Scientist: The target is the bacterial isochorismatase family protein YecD.

Target sequence: MKSALLVIDVQEGLFTPPPADAGAVVERINRLSAGARKAGAPVIFIQHQTAHQELPHGSDAWRLHAGLQVEEGDHRVEKTTPDSFLRTRLGPLLIANGVSRLVICGYSTEFCVDTTTRRAAGLGYPVTLAADAHTSHDKPHASGRQIREHHNATLSNIESFGVAINALPTADVRF

Starting nanobody, numbered sequentially: QVQLQESGGGLVQAGGSLRLSCAASGNINQFYVFGWYRQAPGKEREFVAAIEEEGFEYYADSVKGRFTISRDNAKNTVYLQMNSLKPEDTAVYYCASGPGKYWGQGTQVTVSS

Predicted complex (target, then binder):
Amino acid sequence: MKSALLVIDVQEGLFTPPPADAGAVVERINRLSAGARKAGAPVIFIQHQTAHQELPHGSDAWRLHAGLQVEEGDHRVEKTTPDSFLRTRLGPLLIANGVSRLVICGYSTEFCVDTTTRRAAGLGYPVTLAADAHTSHDKPHASGRQIREHHNATLSNIESFGVAINALPTADVRF
Amino acid sequence: QVQLQESGGGLVQAGGSLRLSCAASGNINQFYVFGWYRQAPGKEREFVAAIEEEGFEYYADSVKGRFTISRDNAKNTVYLQMNSLKPEDTAVYYCASGPGKYWGQGTQVTVSS
Repeated sequence: MKSALLVIDVQEGLFTPPPADAGAVVERINRLSAGARKAGAPVIFIQHQTAHQELPHGSDAWRLHAGLQVEEGDHRVEKTTPDSFLRTRLGPLLIANGVSRLVICGYSTEFCVDTTTRRAAGLGYPVTLAADAHTSHDKPHASGRQIREHHNATLSNIESFGVAINALPTADVRF
Repeated sequence: QVQLQESGGGLVQAGGSLRLSCAASGNINQFYVFGWYRQAPGKEREFVAAIEEEGFEYYADSVKGRFTISRDNAKNTVYLQMNSLKPEDTAVYYCASGPGKYWGQGTQVTVSS
């Protein structure tokens, strides 16, 4: 089984101001992407964009976070919804690369990471969520860390998709 | 249960055209994305083209401009129009759906010089 790494929405505008544990999360994402490349697994950066507002394509806010390690062979996928598959080239790209399972990290835990993880499982991809490599901003109802911990527990407990979703620390993720 | 059945293969002269079909049955959720692959004798199976539910397409460099993938969602059928065929396109062509989970049995395409 061949894995790919999805790095969801780690972009300058979304990390200004920084979400919970931003520096540590970016560092862990770089460890994941290095491990993926070493194993021959595709690294796919997902960039959210808006037509007219905060994240227009090509803007400084839209650009990948400067702390990310990006290599020439890495892939980019642009999206306009929380679902990284909906109306994007992600599905065909995964097929073209022979990918049959996913490692997911990025931003935000309760929105694009949550949506894409559930969609991937529904499409038949086993998912490893990098438990300490996704994050969110503090909300009035919960801290970004509480949101991350909640989603690690909730997503990994969904059994009815027919494939597994696991939440593992970055150090335990294998490609 | 998902079942995929390819058809439309055959013998064709170089420069000619063929249209392959892949009829899919079963759970519609497994039809989000389709791929065509091919395997020549003594070679590894290689990717040809893919199409997802909204019509986004992706092609191997070796077939760009000559092959066109399309789908008819009402019939759960995917097509591969192959134009300007070359002897190196000779292979068994396979249809697949989902993350490599479902495969057809293949259809032979032979391109003579």

Colleague: All structures and binding outcomes here are computed predictions, not measurements.

Scientist: The first candidate combines A50I, F56L and Y58D in the binder's CDR2. A50 touches target P92 and I95, F56 meets target R87 and T88, and Y58 covers target P92, L93 and A96. Is the trio tolerated without loss of affinity?

Colleague: No, predicted affinity falls sharply, and no reliable binding arrangement emerges. Crowding at position 50 or losing two aromatic rings could be responsible, but the effects can't be separated. The starting design remains our reference, the best so far.

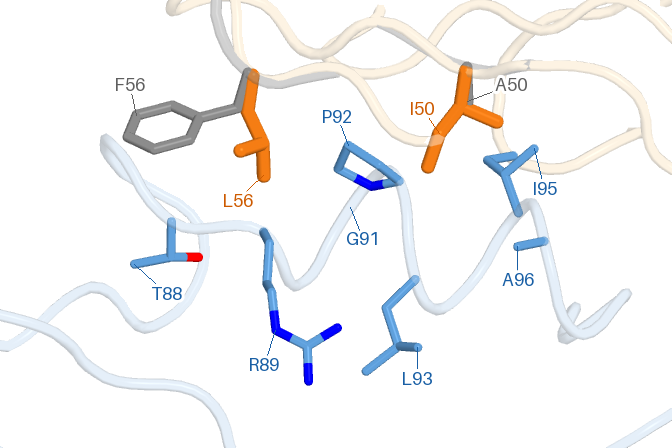
F56L and A50I are overlaid on the earlier pose near target T88, P92 and I95, with old side chains gray, new ones orange and target residues blue. Dashes in these pictures mark polar contacts in a single prediction; the text goes by what most predictions agree on, which may be fewer bonds.

Scientist: In CDR1, Y32 touches target F85, G91 and L123 and hydrogen-bonds to the F85 backbone. F56 meets target R87 and T88, while P99 in CDR3 rests against target S100, G124 and Y125. Can you help me understand how Y32E, F56Y and P99S together affect recognition?

Colleague: Predicted recognition suffers badly, leaving the binder's placement uncertain. All three swaps add polarity, which may weaken the packing these rings provide.

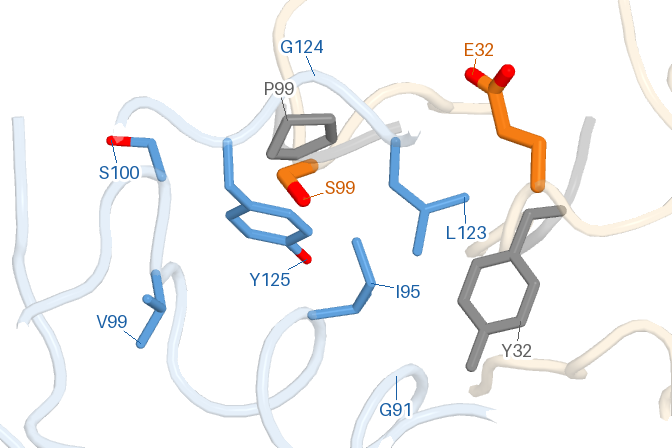
Y32E and P99S are superimposed on the earlier pose beside target G91, L123 and Y125.

Scientist: G35 in CDR1 only grazes target I95. Gain, loss or no change from G35V?

Colleague: A large predicted loss, with no dependable docking. There is probably too little room for a branched side chain where glycine has only a hydrogen.

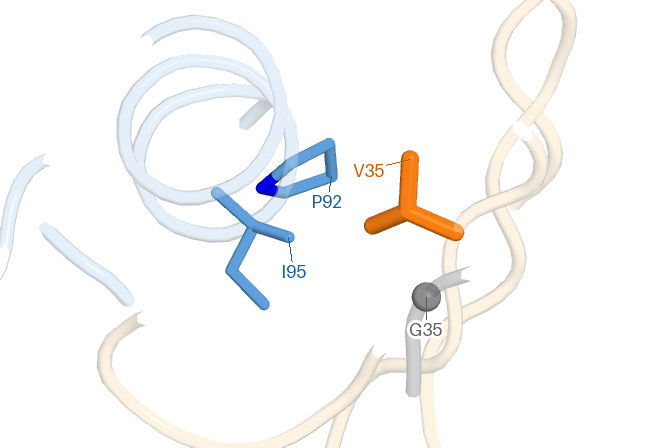
G35V is shown with target P92 and I95.

Scientist: Back to binder P99, against target S100, G124 and Y125. Does P99A alone compromise binding relative to the reference?

Colleague: Yes, severely, in the prediction, and the complex is too uncertain to read contacts from. Proline sits between two glycines in this CDR3, so it may be restraining an otherwise flexible loop.

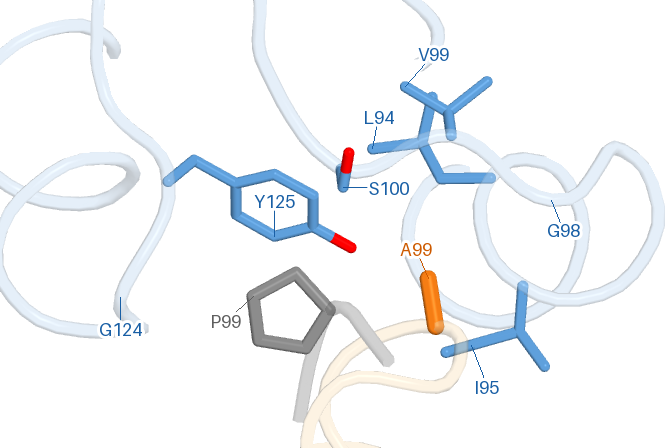
P99A is laid over the earlier pose near target S100, G124 and Y125.

Scientist: E54 in CDR2 lies against target R87. Does E54K cost us anything in binding?

Colleague: Yes, much of the predicted binding is lost, and the nanobody finds no convincing position. Putting a positive charge beside that arginine plausibly turns attraction into repulsion.

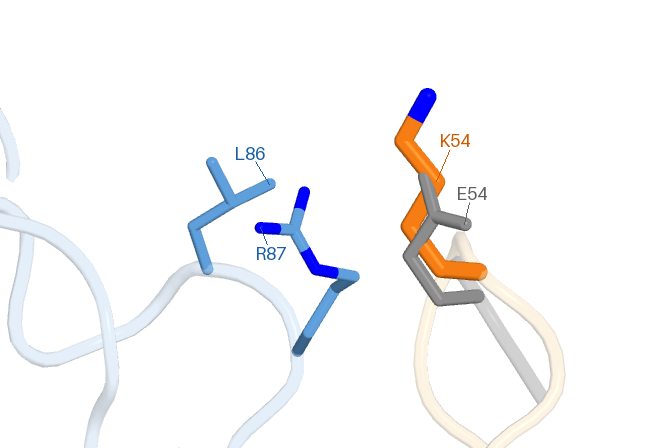
E54K appears beside target L86 and R87.

Scientist: Binder F56 leans on the target loop at R87 and T88. Is F56I tolerated without loss of affinity?

Colleague: No, expected affinity drops steeply. There is no trustworthy pose to inspect, but a flat ring may cover this loop in a way the shorter, branched isoleucine cannot.

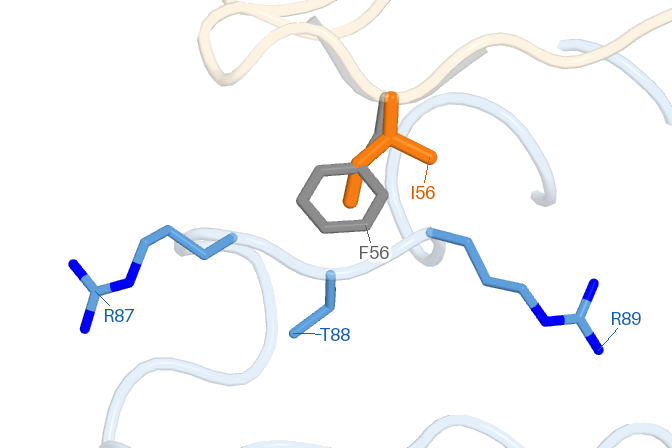
F56I is overlaid on the earlier pose with target R87, T88 and R89.

Scientist: Binder Y58 lies along the target helix at P92, L93 and A96. I wonder what Y58E does to recognition.

Colleague: Predicted recognition improves greatly. E58 keeps the contact with target P92 and forms a salt bridge with target R89, which binder F56 now touches too. The charge pairing seems to outweigh the lost aromatic packing. We carry Y58E forward in the new reference.

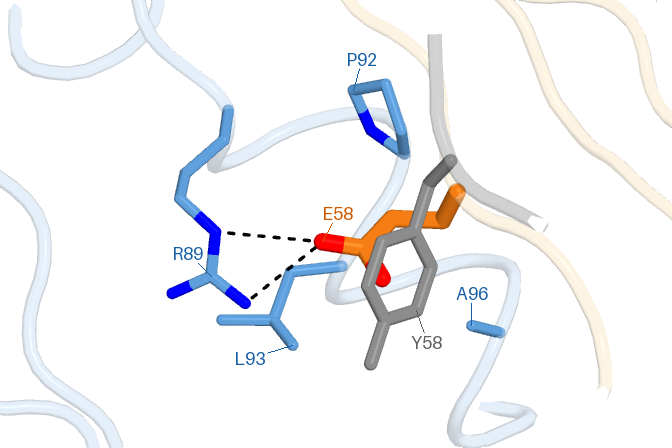
Y58E is shown alongside target R89, P92, L93 and A96.

Scientist: In this reference, binder Y32 touches target F85, G91 and L123, and its hydrogen bond goes to the G91 backbone. Gain, loss or no change from Y32I?

Colleague: A heavy loss is predicted. I32 reaches only target L123. Binder V33 picks up target G91 and binder E58 picks up target A96, but the salt bridge from binder E53 to target R119 disappears. Isoleucine probably lacks the reach and flat shape to fill tyrosine's place.

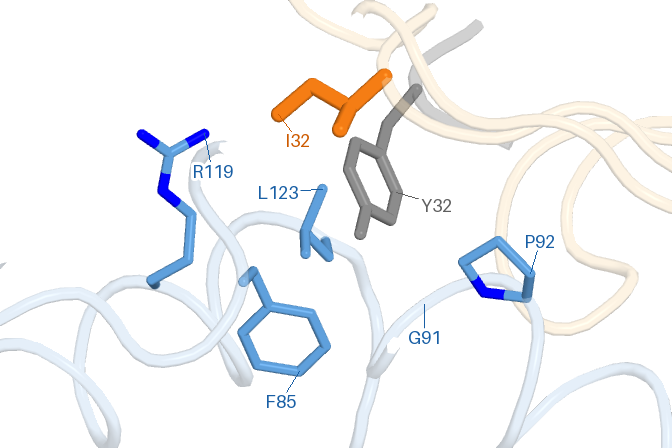
Y32I is drawn with target F85, G91, R119 and L123.

Scientist: Take Y32F, A50F and F56D together. Binder Y32 has those same contacts, A50 faces target P92 and I95, and F56 spans target R87, T88 and R89. Does this candidate compromise binding relative to the reference?

Colleague: Yes, modelled binding is far poorer, with no well-defined complex. The missing hydroxyl at 32, the bulk at 50 and the missing ring at 56 could each contribute.

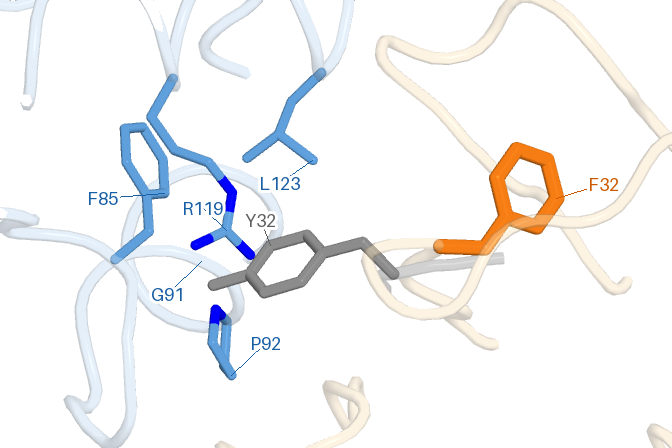
Y32F is superimposed on the earlier pose near target F85, G91 and L123.

Scientist: Next are F34M in CDR1, with G98N and G100L in CDR3. Binder F34 and G100 make no consistent target contact, and binder G98 just brushes target I95. Do these swaps cost us any binding?

Colleague: No, the candidate gains predicted binding. N98 hydrogen-bonds to the backbone of target L123 and touches target Y125, while L100 settles against I95 and G98 of the target. M34 still has no regular target partner. Binder V33 also gains contact with target G91, and framework Y37 hydrogen-bonds to the backbone of target I95.

Replacing the glycines may both add contact surface and steady CDR3, though no single swap can take the credit. All three join the reference.

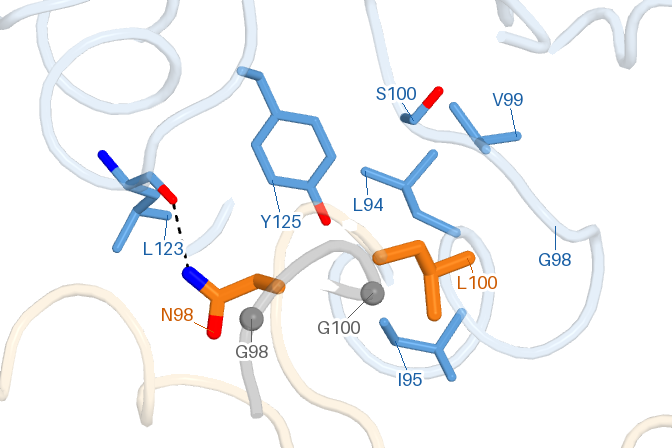
G100L and G98N are shown with target I95, G98, L123 and Y125.

Scientist: V33 in CDR1 now sits against target G91, P92 and I95. Is V33Q tolerated without loss of affinity?

Colleague: No, computed affinity is much lower. Q33 retains target G91 and I95 but loses P92, and its neighbour Y32 gives up contact with target F85 and its hydrogen bonds to the target backbone. A longer, polar side chain probably fits poorly against this nonpolar helix face.

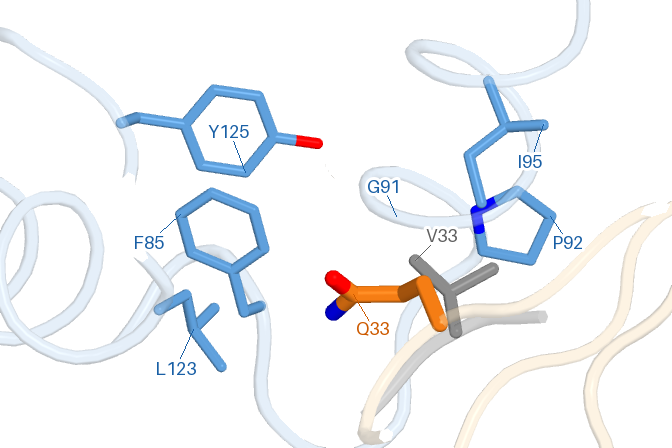
V33Q appears with target F85, G91, P92 and I95.

Scientist: E52 in CDR2 touches target P92. Could you explain the effect of E52D on recognition?

Colleague: Predicted recognition looks essentially the same. D52 still reaches target P92, so the shorter acid seems sufficient. Binder E54 gains a hydrogen bond to the backbone of target R87, perhaps offsetting binder Y32's loss of its hydrogen bonds and its contact with target F85. Those Y32 losses alone therefore may not explain the V33Q result. The reference keeps E52.

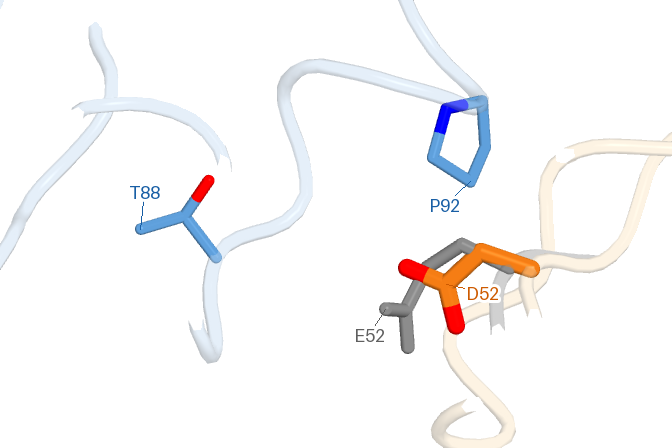
E52D is drawn beside target T88 and P92.

Scientist: Q30 in CDR1 skims target G122, L123 and G124. Binder Y32 touches target F85, G91 and L123, hydrogen-bonding to the F85 and G91 backbones, while binder E58 pairs with target R89 and touches P92. Gain, loss or no change from Q30R, Y32L and E58K?

Colleague: A large loss, by the prediction. R30 makes only glancing contacts, and L32 keeps target F85 and L123 without the hydrogen bonds. K58 lies along target P92, L93 and A96, but the salt bridge is gone. Charge reversal and removal of the tyrosine are both plausible causes, though neither is isolated.

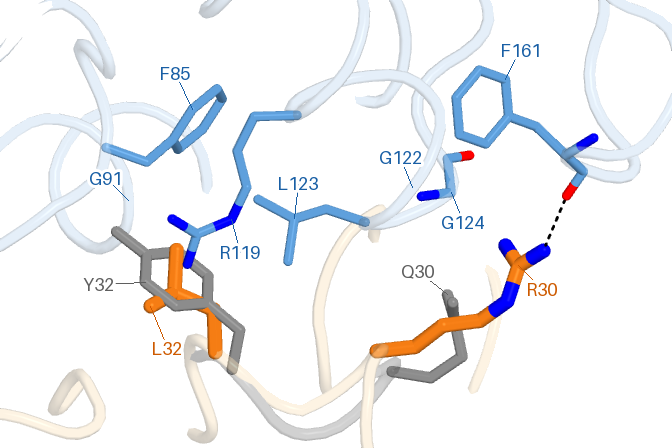
Y32L and Q30R are shown near target F85, G122, L123 and F161.

Scientist: Binder Y32 starts from those same contacts. In CDR3, S97 scarcely reaches target I95, and L100 rests on target I95 and G98. Do Y32M, S97R and L100V compromise binding relative to the reference?

Colleague: Yes, expected binding is much weaker. M32 has no lasting target contact, and R97 only grazes target I95 and L123. V100 keeps leucine's partners and adds a backbone-to-backbone hydrogen bond with target V99. Binder F31 gains target L86 and R119, and binder N98 gains target I95, but N98's hydrogen bond to target L123 and binder E53's salt bridge to target R119 both break. Vacating the tyrosine's site may matter, as may the bulky arginine.

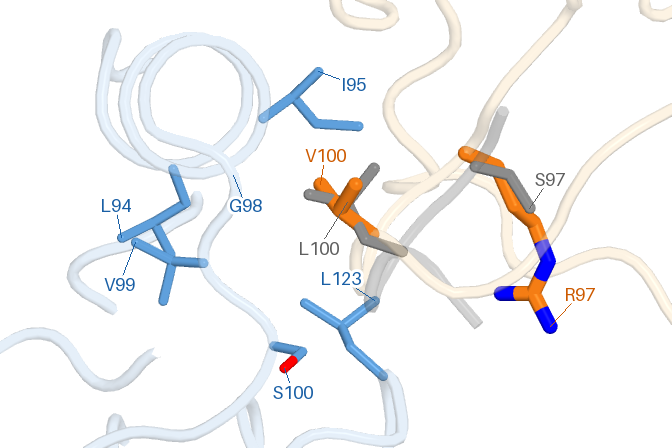
L100V and S97R appear with target I95, G98, V99 and L123.

Scientist: Consider V33A, E54D and P99A. Binder V33 touches target G91, P92 and I95, E54 meets target R87, and P99 lies against target G124 and Y125. Does this combination cost us anything?

Colleague: No appreciable cost; predicted binding holds. A33 keeps only target G91, D54 stays on target R87, and A99 touches target Y125 and hydrogen-bonds to it through its own backbone. Binder E58 gains target L93. However, binder Y32 loses its hydrogen bond to target G91, E53 its salt bridge to target R119, and N98 its contact with target Y125.

P99A was very damaging in the starting design. Perhaps proline matters less once its flanking glycines are replaced, or the accompanying swaps compensate. The reference is unchanged.

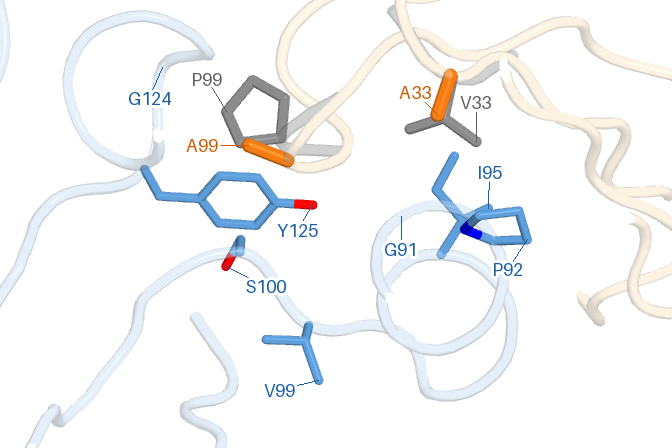
P99A and V33A are drawn with target G91, P92, I95 and Y125.

Scientist: Which design comes out best overall?

Colleague: The one carrying F34M, Y58E, G98N and G100L. It is predicted to bind far better than the start, with a confidently modelled interface.

Its sequence: QVQLQESGGGLVQAGGSLRLSCAASGNINQFYVMGWYRQAPGKEREFVAAIEEEGFEEYADSVKGRFTISRDNAKNTVYLQMNSLKPEDTAVYYCASNPLKYWGQGTQVTVSS

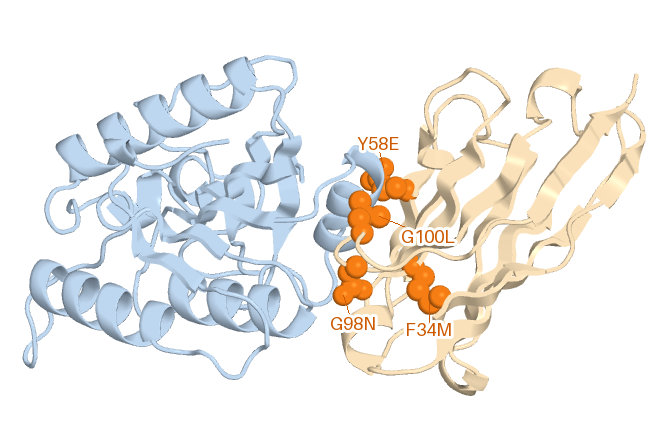
The whole final complex shows the target in pale blue and the binder in pale orange, with side chains changed from the start as orange spheres.

Scientist: So what does this target want from a binder?

Colleague: The predictions favor nonpolar cover over target P92, I95 and A96, supplied by binder V33, F47, A50 and L100. Beside that patch they favor acids facing the target's arginines: binder E58 at R89, an acid at binder position 54 near R87, and binder E53 at R119, although that last bridge can be lost without a net penalty. Either acid serves at binder position 52.

They also favor tyrosine at binder position 32, against target F85, G91 and L123, and phenylalanine at 56, across target R87 to R89. In CDR3, the preferred combination has N98 bonding to the backbone of target L123, with P99 most useful, apparently, when glycines flank it.

On the binder, the predictions argue against lysine at 54, glutamine at 33, valine at 35 and isoleucine at 32 or 56. A positive charge at 58 and bulk at 50 also look unfavorable, though that evidence comes only from combined swaps.